User: The target is a blue (type 1) copper domain-containing protein from a Chloroflexota bacterium.

Target sequence: MARWKSRTAIAASALFTTAILTACSAPFIGGGTCSPKGGSTGPANQVLRVVSDSQTVGAYKPKTITITSGQSIEWAWEDTGNPHSVTAENGSFDSCLQKAGYTFVVSFATPGTYAYKCSIHPDMKGTVNVT

Starting minibinder: DELIKKIKYLIFKGAEKDYKKFKKSKDEKYILVSFVISFLMQNGYDKIANDYAKELQESKEKDLKSILKSIVQFLKKNNVDLDKIKEKLKDYAN

Predicted starting complex, target first:
């Protein structure tokens, strides 16, 4: 029995370590296990505030907004008491849970209605209408 | 089990008004899970909080008790002060 076949584990470990480090490090580097997705860069056309609310724990202000296709929205986290997320119901964007001071920008190219919510506060909901 | 019971008691006593409003829309177990996830995030366990938030998002109602037990075991394993949780839950609910 070859006692040194564990050396092939080093080579496989190197490949898998790179993949594991990339996958695990990405959540680790991002400060959490979730990586924001569907975000974009550049200046936003509209700014929405992520704030506290006595009834829903958190809220998006405004709760519903209408924009033109090609425009972008920035969510700005202002609630110092609770973390919140901006998570699309259809899975197309997700900020992950974030604390006050975070910002997240999404561009909306395709007309439609985009419902989103906080991942841990079920009554914290918002809607983007894209025309 | 006893920790879960303590957390429920503190939520009910410390923030009954806000809890009643929140409870109208969701299962009691969901409310407890979301409070503990928020606590994790506020106390520097951001990675784990996001893991549980994703599990909560993908969960069926039957899984909520299991998720909460897992979080409580994590807190115990990492020597998180349960009295600190009680204080935080009181502040959160007020």
């Amino acid at each position: 029995m070859a006692r040194w076949k564990s050396r092939t584990a080093i080579a496989a470990s190197a490949l898998f370590t790179t993949a594991i480090l990339t996958a695990c490090s990405a959540p680790f580097i991002g400060g959490g296990t979730c990586s924001p997705k569907g975000g974009s860069t550049g200046p936003a056309n509209q700014v929405l505030r992520v704030v506290s609310d006595s009834q829903t724990v958190g809220a998006y202000k405004p709760k519903t907004i209408t924009i033109t296709s090609g425009q972008s929205i920035e969510w700005a986290w202002e609630d110092t008491g609770n973390p919140h997320s901006v998570t699309a119901e259809n899975g197309s964007f997700d900020s992950c849970l974030q604390k006050a001071g975070y910002t997240f920008v999404v561009s909306f190219a395709t007309p439609g209605t985009y419902a989103y919510k906080c991942s841990i506060h079920p009554d914290m909901k918002g809607t983007v209408n894209v025309t | 089990d006893e920790l879960i019971k303590k957390i429920k008691y503190l939520i009910f006593k410390g923030a009954e008004k806000d809890y009643k409003k929140f409870k109208k829309s969701k299962d009691e177990k969901y409310i407890l899970v979301s409070f503990v996830i928020s606590f994790l995030m506020q106390n520097g366990y951001d990675k784990i909080a996001n893991d549980y938030a994703k599990e909560l998002q993908e969960s069926k109602e039957k899984d909520l008790k299991s998720i909460l037990k897992s979080i409580v075991q994590f807190l115990k394993k990492n020597n998180v002060d349960l009295d600190k949780i009680k204080e935080k839950l009181k502040d959160y609910a007020n």

Expert: All structures and binding outcomes here are computed predictions, not assay results.

User: What does Y30S/M41A/N50G/K90Y do to the binder?

Expert: The calculation disfavors it. S30 loses target P122, A41 gives up packing against target L97, Q98 and K99, and G50 loses the hydrogen bond to the target's L97 backbone. The smaller side chains probably cover too little surface.

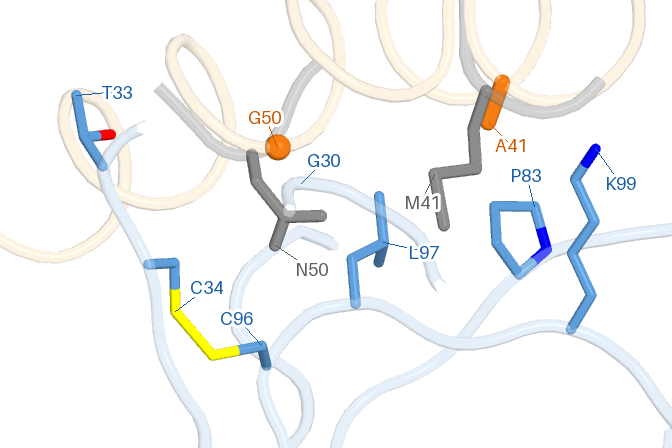
M41A/N50G near target C34, P83, L97 and K99, with old side chains gray, new ones orange and target residues blue. In every panel, a dashed line is a polar contact in that particular model; the text counts only contacts that most of the models share.

User: And Y30L/S34V/K47D/N50E?

Expert: The predicted effect is strongly negative. The original residues touch target P122, I120, T33, C34 and L97, but the mutant cannot be placed reliably, so contacts cannot explain the result.

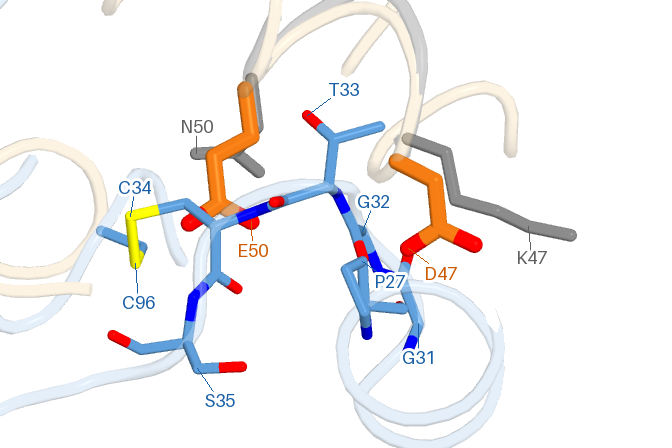
N50E/K47D laid onto the earlier pose, near target T33 and C34.

User: What about I37A/Q57V/I71A?

Expert: It is strongly favored and becomes the best design so far. V57 packs against target I120, where glutamine only grazed the target, while A37 relinquishes I120. The binder shifts, bringing its F22 against target D53 and S54. Valine plausibly suits the nonpolar isoleucine, though no mutation is isolated, including I71A outside the interface.

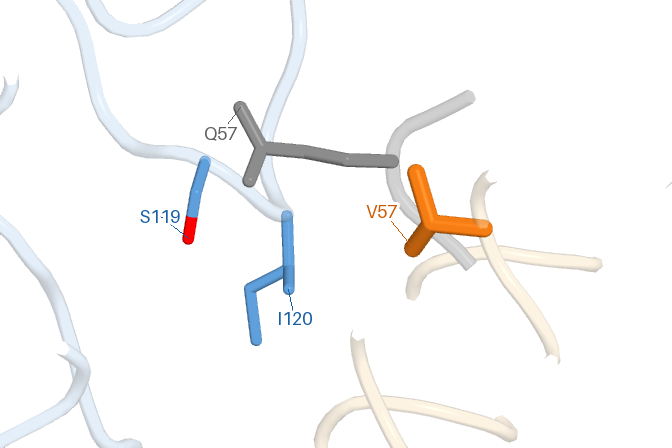
Q57V near target S119 and I120, with the old binder laid onto the new pose.

User: How does adding S34H/F35L fare?

Expert: The predicted effect is negative. Binder S34 hydrogen-bonds to target N82 and H121; histidine keeps only the H121 bond, and L35 loses a faint contact with N82. The binder sits differently, perhaps to accommodate the histidine ring.

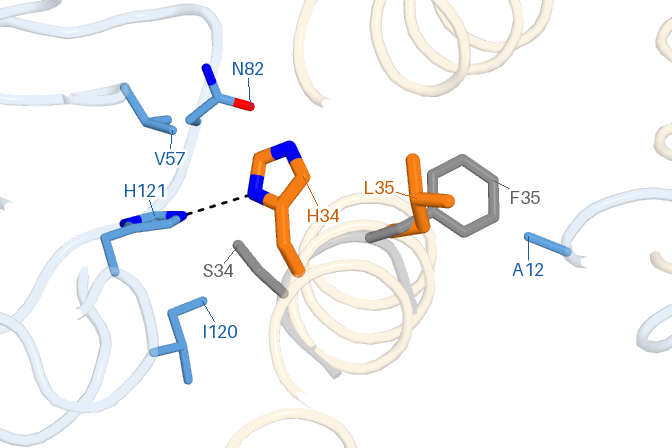
S34H/F35L near target N82 and H121, with the old binder overlaid.

User: And K21M/Y30F/N50S?

Expert: This mutant is strongly disfavored by the calculation. M21 remains marginal and F30 adds packing against target I120, but S50 loses the hydrogen bond to the target's L97 backbone. Serine may be too short to replace asparagine there.

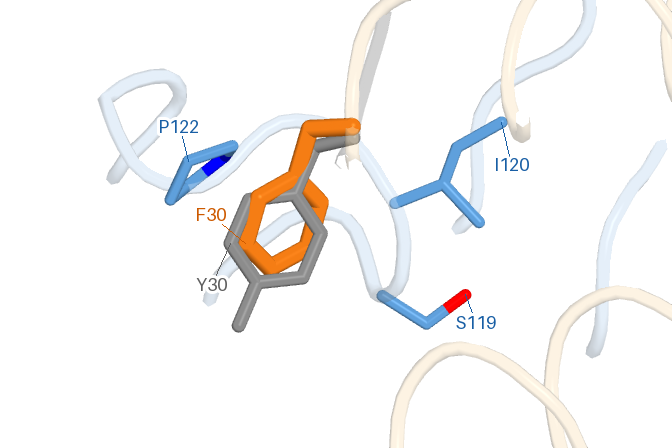
Y30F near target I120 and P122, with the old binder overlaid.

User: What happens with F12Y/F22Y/Y30E/S34Y?

Expert: The predicted effect is large and negative. Y22 gains a hydrogen bond to target N82, but E30 only brushes target P122, and Y34 trades serine's two hydrogen bonds for packing against target I120 and P122. As with histidine, a ring may be too bulky at 34.

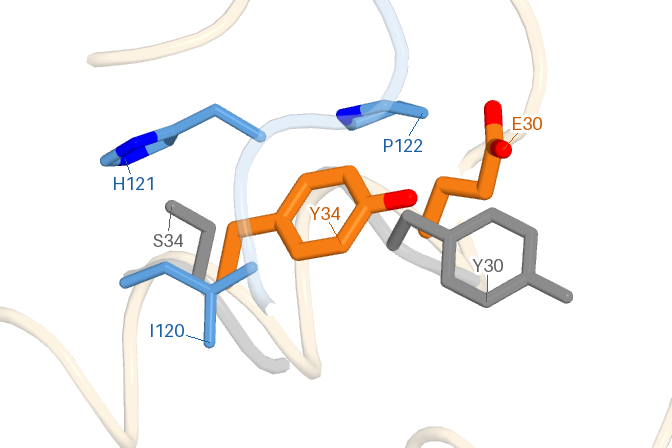
S34Y/Y30E near target I120, H121 and P122, with the old binder overlaid.

User: And F22Y/S34T?

Expert: The calculation favors it, making it the best design so far. Y22 keeps its ring against target S54 and V57 and adds a hydrogen bond to target N82. T34, small and hydroxyl-bearing like serine, retains the bond to target H121. As the pose adjusts, binder K23 bonds backbone to backbone with target S54, and binder S25 reaches target T56 and D123. Either mutation could be responsible.

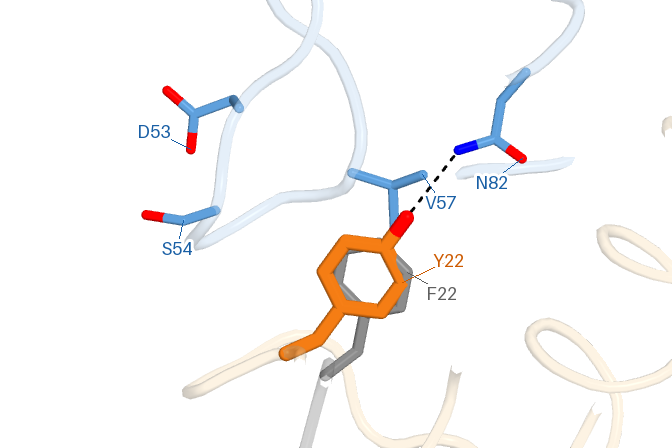
F22Y near target S54, V57 and N82, with the old binder overlaid.

User: What does S25R/D51S/E55V/I67F do?

Expert: Its predicted effect is negative. Binder S25 hydrogen-bonds to the target's D123 and Q55 backbone, whereas the long arginine merely grazes target V57. S51 bonds to the target's G32 backbone and V55 meets target F28, apparently without compensating.

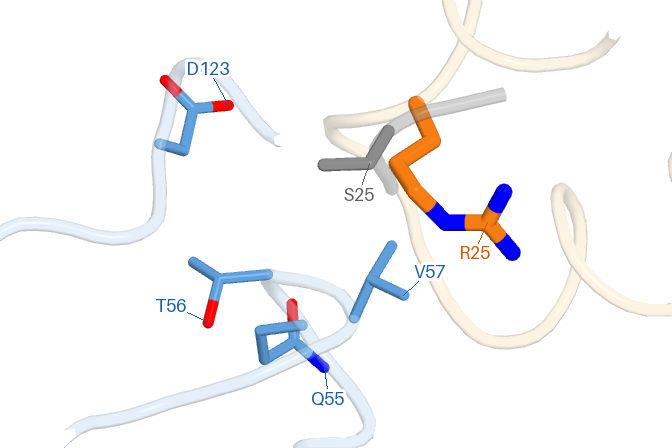
S25R near target Q55, T56, V57 and D123.

User: How about F12I/Y22N/K47M?

Expert: It is strongly disfavored. N22 loses tyrosine's packing and its bond to target N82, suggesting that a polar group needs the ring's reach here. I12 also leaves target W4, and M47 cannot keep lysine's hydrogen bond to target T33.

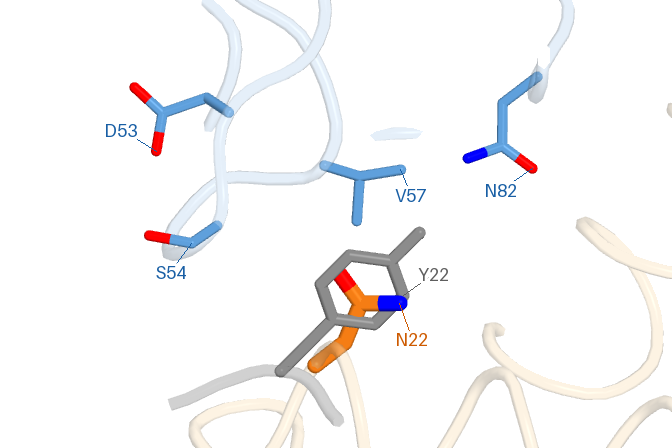
Y22N near target S54, V57 and N82.

User: And L32V/S38D?

Expert: The calculation strongly disfavors the pair. V32 still touches target W4, but D38 exchanges serine's hydrogen bond to the target's G81 backbone for contact with P83. Charged aspartate cannot donate to a backbone carbonyl, a likely cost.

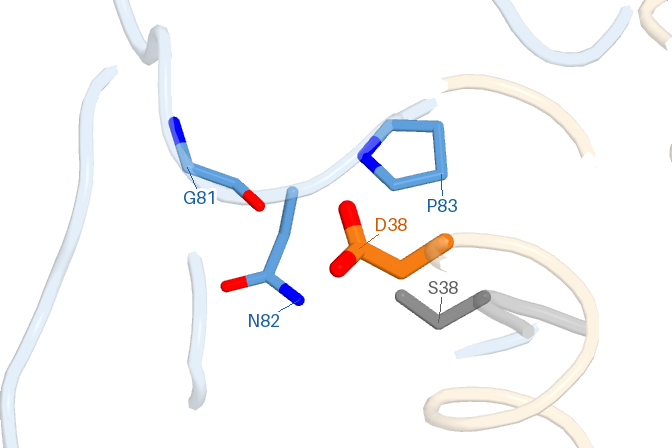
S38D near target G81, N82 and P83.

User: What about S38T/V57D/K77L?

Expert: The predicted effect is strongly negative. T38 bonds to target N82 instead of G81, and L77 meets target F28. D57 loses the packing against target I120, plausibly because a carboxylate is a poor partner for a hydrocarbon side chain.

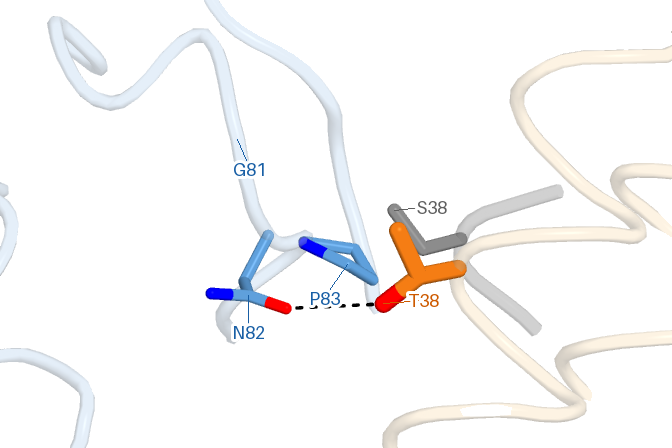
S38T near target G81, N82 and P83.

User: How does Y19D/S25W fare?

Expert: It is heavily disfavored by the calculation. D19 loses target W4, and W25 rests against target V57 without serine's hydrogen bonds. Binder Y22 also loses its contacts, so the bulky indole may be displacing this region.

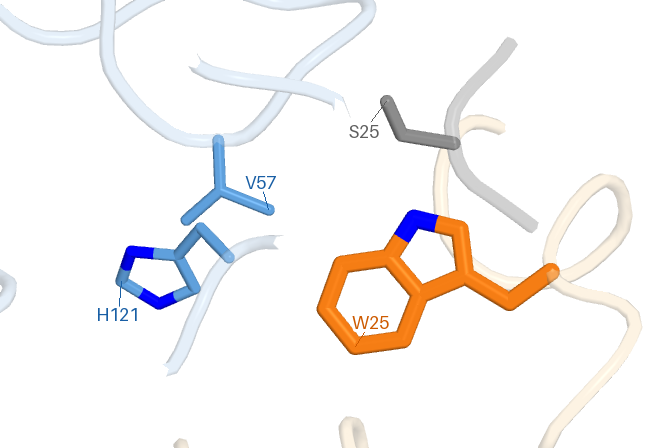
S25W near target V57 and H121, with the old binder overlaid.

User: And Y19Q/Y22N/N50I/S66Y?

Expert: A large negative effect is predicted. Q19 leaves target W4 and N22 scarcely reaches target V57. I50 still lies against target L97, but its side chain cannot hydrogen-bond to the backbone. All three losses may contribute.

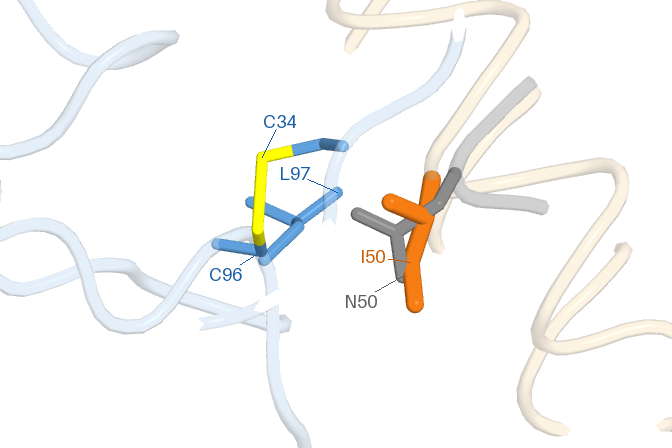
N50I near target C34, C96 and L97.

User: What does E16K/Y22N/N50G/E55L do?

Expert: The calculation strongly disfavors it. K16 loses target W4, N22 again lacks the ring's contacts, and G50 forfeits the bond to target L97. New contacts from binder D46 and D51 seem insufficient to compensate.

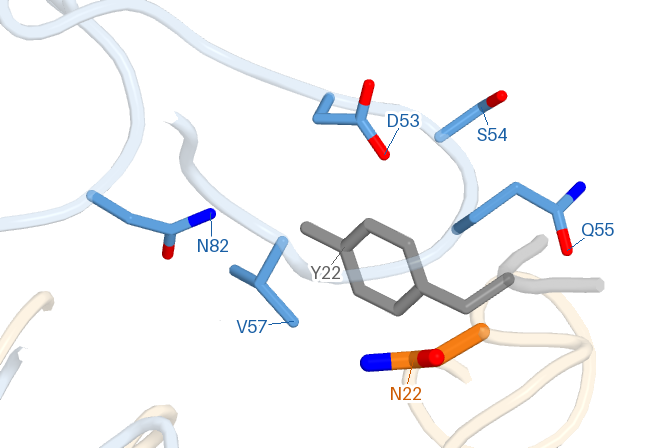
Y22N near target S54, Q55, V57 and N82.

User: And F12L/L32W?

Expert: The predicted effect is negative. Both positions lose their packing against target W4, and binder K23 and S25 lose hydrogen bonds as the pose moves. Changing these hydrophobic shapes may alter how the helices sit.

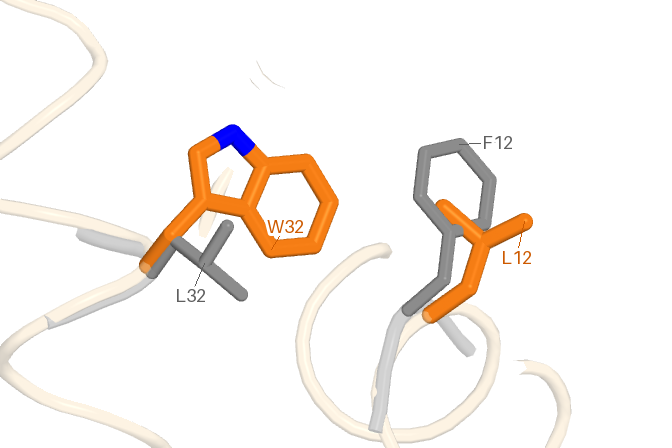
F12L/L32W with the old binder overlaid and no target residue close enough to draw.

User: What about Y19W/D46E/N50M/I67P?

Expert: This mutant is strongly disfavored. No dependable pose emerges, so its contacts are unknown. It alters binder D46, which forms a salt bridge with target K99, and N50, which bonds to target L97. Proline could also disrupt the binder's fourth helix.

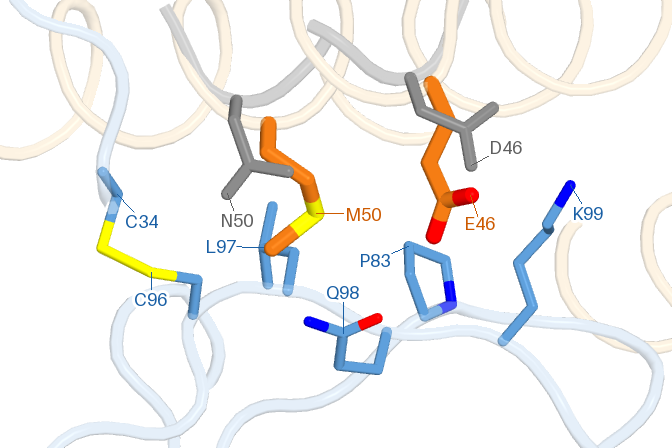
N50M/D46E laid onto the earlier pose, near target L97 and K99.

User: How does V57A/K60E/S66I/F74Y do?

Expert: The calculation disfavors it. A57 loses target I120 and only skims S119, while the other three positions make no lasting target contact. Alanine is probably too short to replace valine.

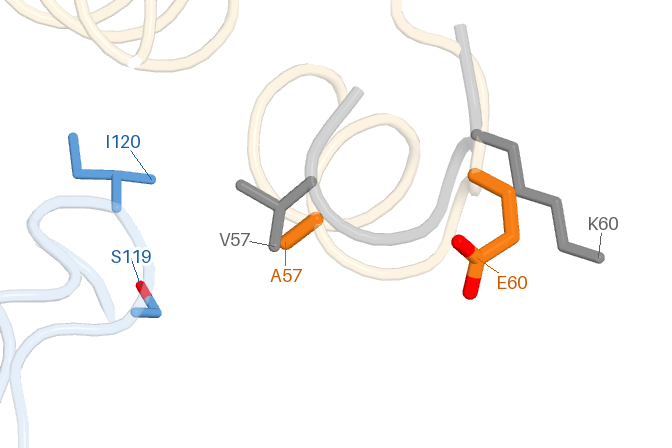
V57A/K60E near target S119 and I120.

User: And D18L/Y30E/E55L/F74Y?

Expert: The predicted effect is positive, and this becomes the best design so far. E30 lies against target H121 and P122, where tyrosine covered I120 and P122. In the shifted pose, binder K26 gains a salt bridge with target D123 and a bond to the target's Q55 backbone. These may outweigh contacts lost by binder K23, K24 and S25, and E30's closeness to the like-charged D123. L18 and L55 hardly reach the target and Y74 makes no steady contact; no single mutation can be credited.

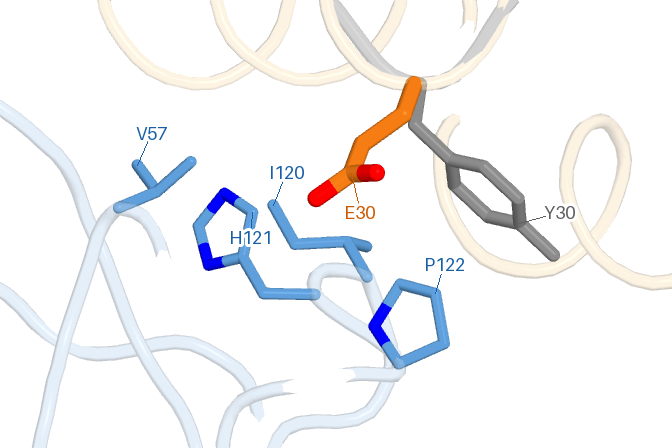
Y30E near target I120, H121 and P122, with the old binder overlaid.

User: What happens with K26Y/A37I/M41I?

Expert: It is strongly disfavored by the calculation. Y26 spreads over target T56, V57 and H121 through D123 but loses the salt bridge. I37 regains target I120, while branched I41 loses target L97 and Q98. The added packing apparently cannot replace lysine's charge and methionine's reach.

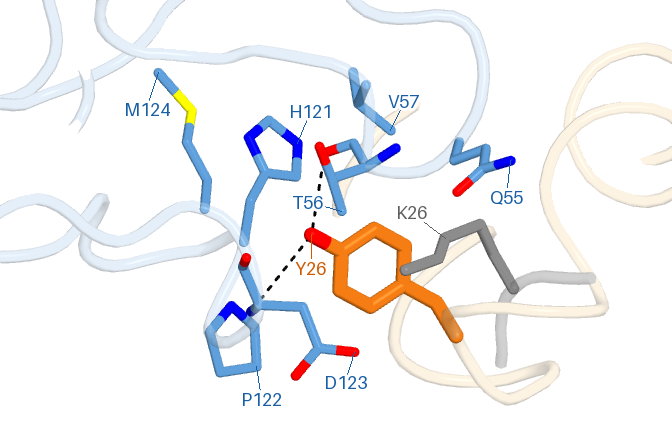
K26Y near target Q55, T56, H121 and D123.

User: Which design is best overall?

Expert: The one carrying D18L/F22Y/Y30E/S34T/I37A/E55L/Q57V/I71A/F74Y. The calculation strongly favors it over the start, and its interface is predicted with confidence.

Final sequence: DELIKKIKYLIFKGAEKLYKKYKKSKDEKEILVTFVASFLMQNGYDKIANDYAKLLVESKEKDLKSILKSAVQYLKKNNVDLDKIKEKLKDYAN

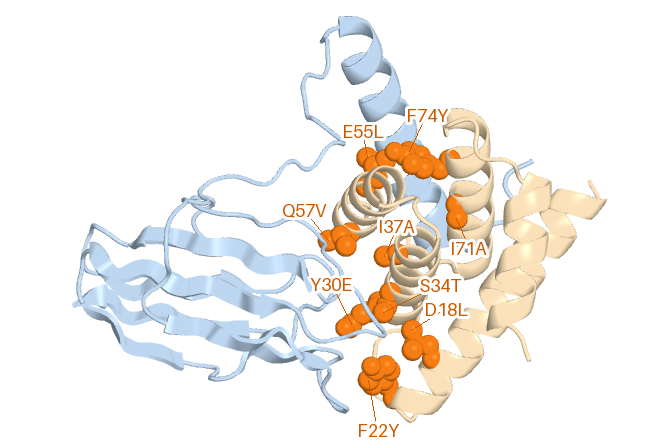
The final complex, with the target pale blue, the binder pale orange and side chains that differ from the start as orange spheres.

User: What does this target want from a binder?

Expert: The predictions favor nonpolar packing combined with well-placed hydrogen bonds to the target's loops. Because the mutations come in groups, each preference is an inference.

For packing, they favor an aromatic ring at binder 22 against target S54 and V57, valine at binder 57 against target I120, and methionine at 41 across target P83 and L97 through K99.

For polar contacts, they favor small hydroxyl residues at binder 34 and 38, facing target H121, N82 and G81, and asparagine at 50 for the target's L97 backbone. Binder K26 and D46 supply opposite charges for target D123 and K99.

They disfavor mutants with bulky residues at binder 25 or 34, aspartate at 38 or 57, no ring at 22, or replacements for M41 or N50.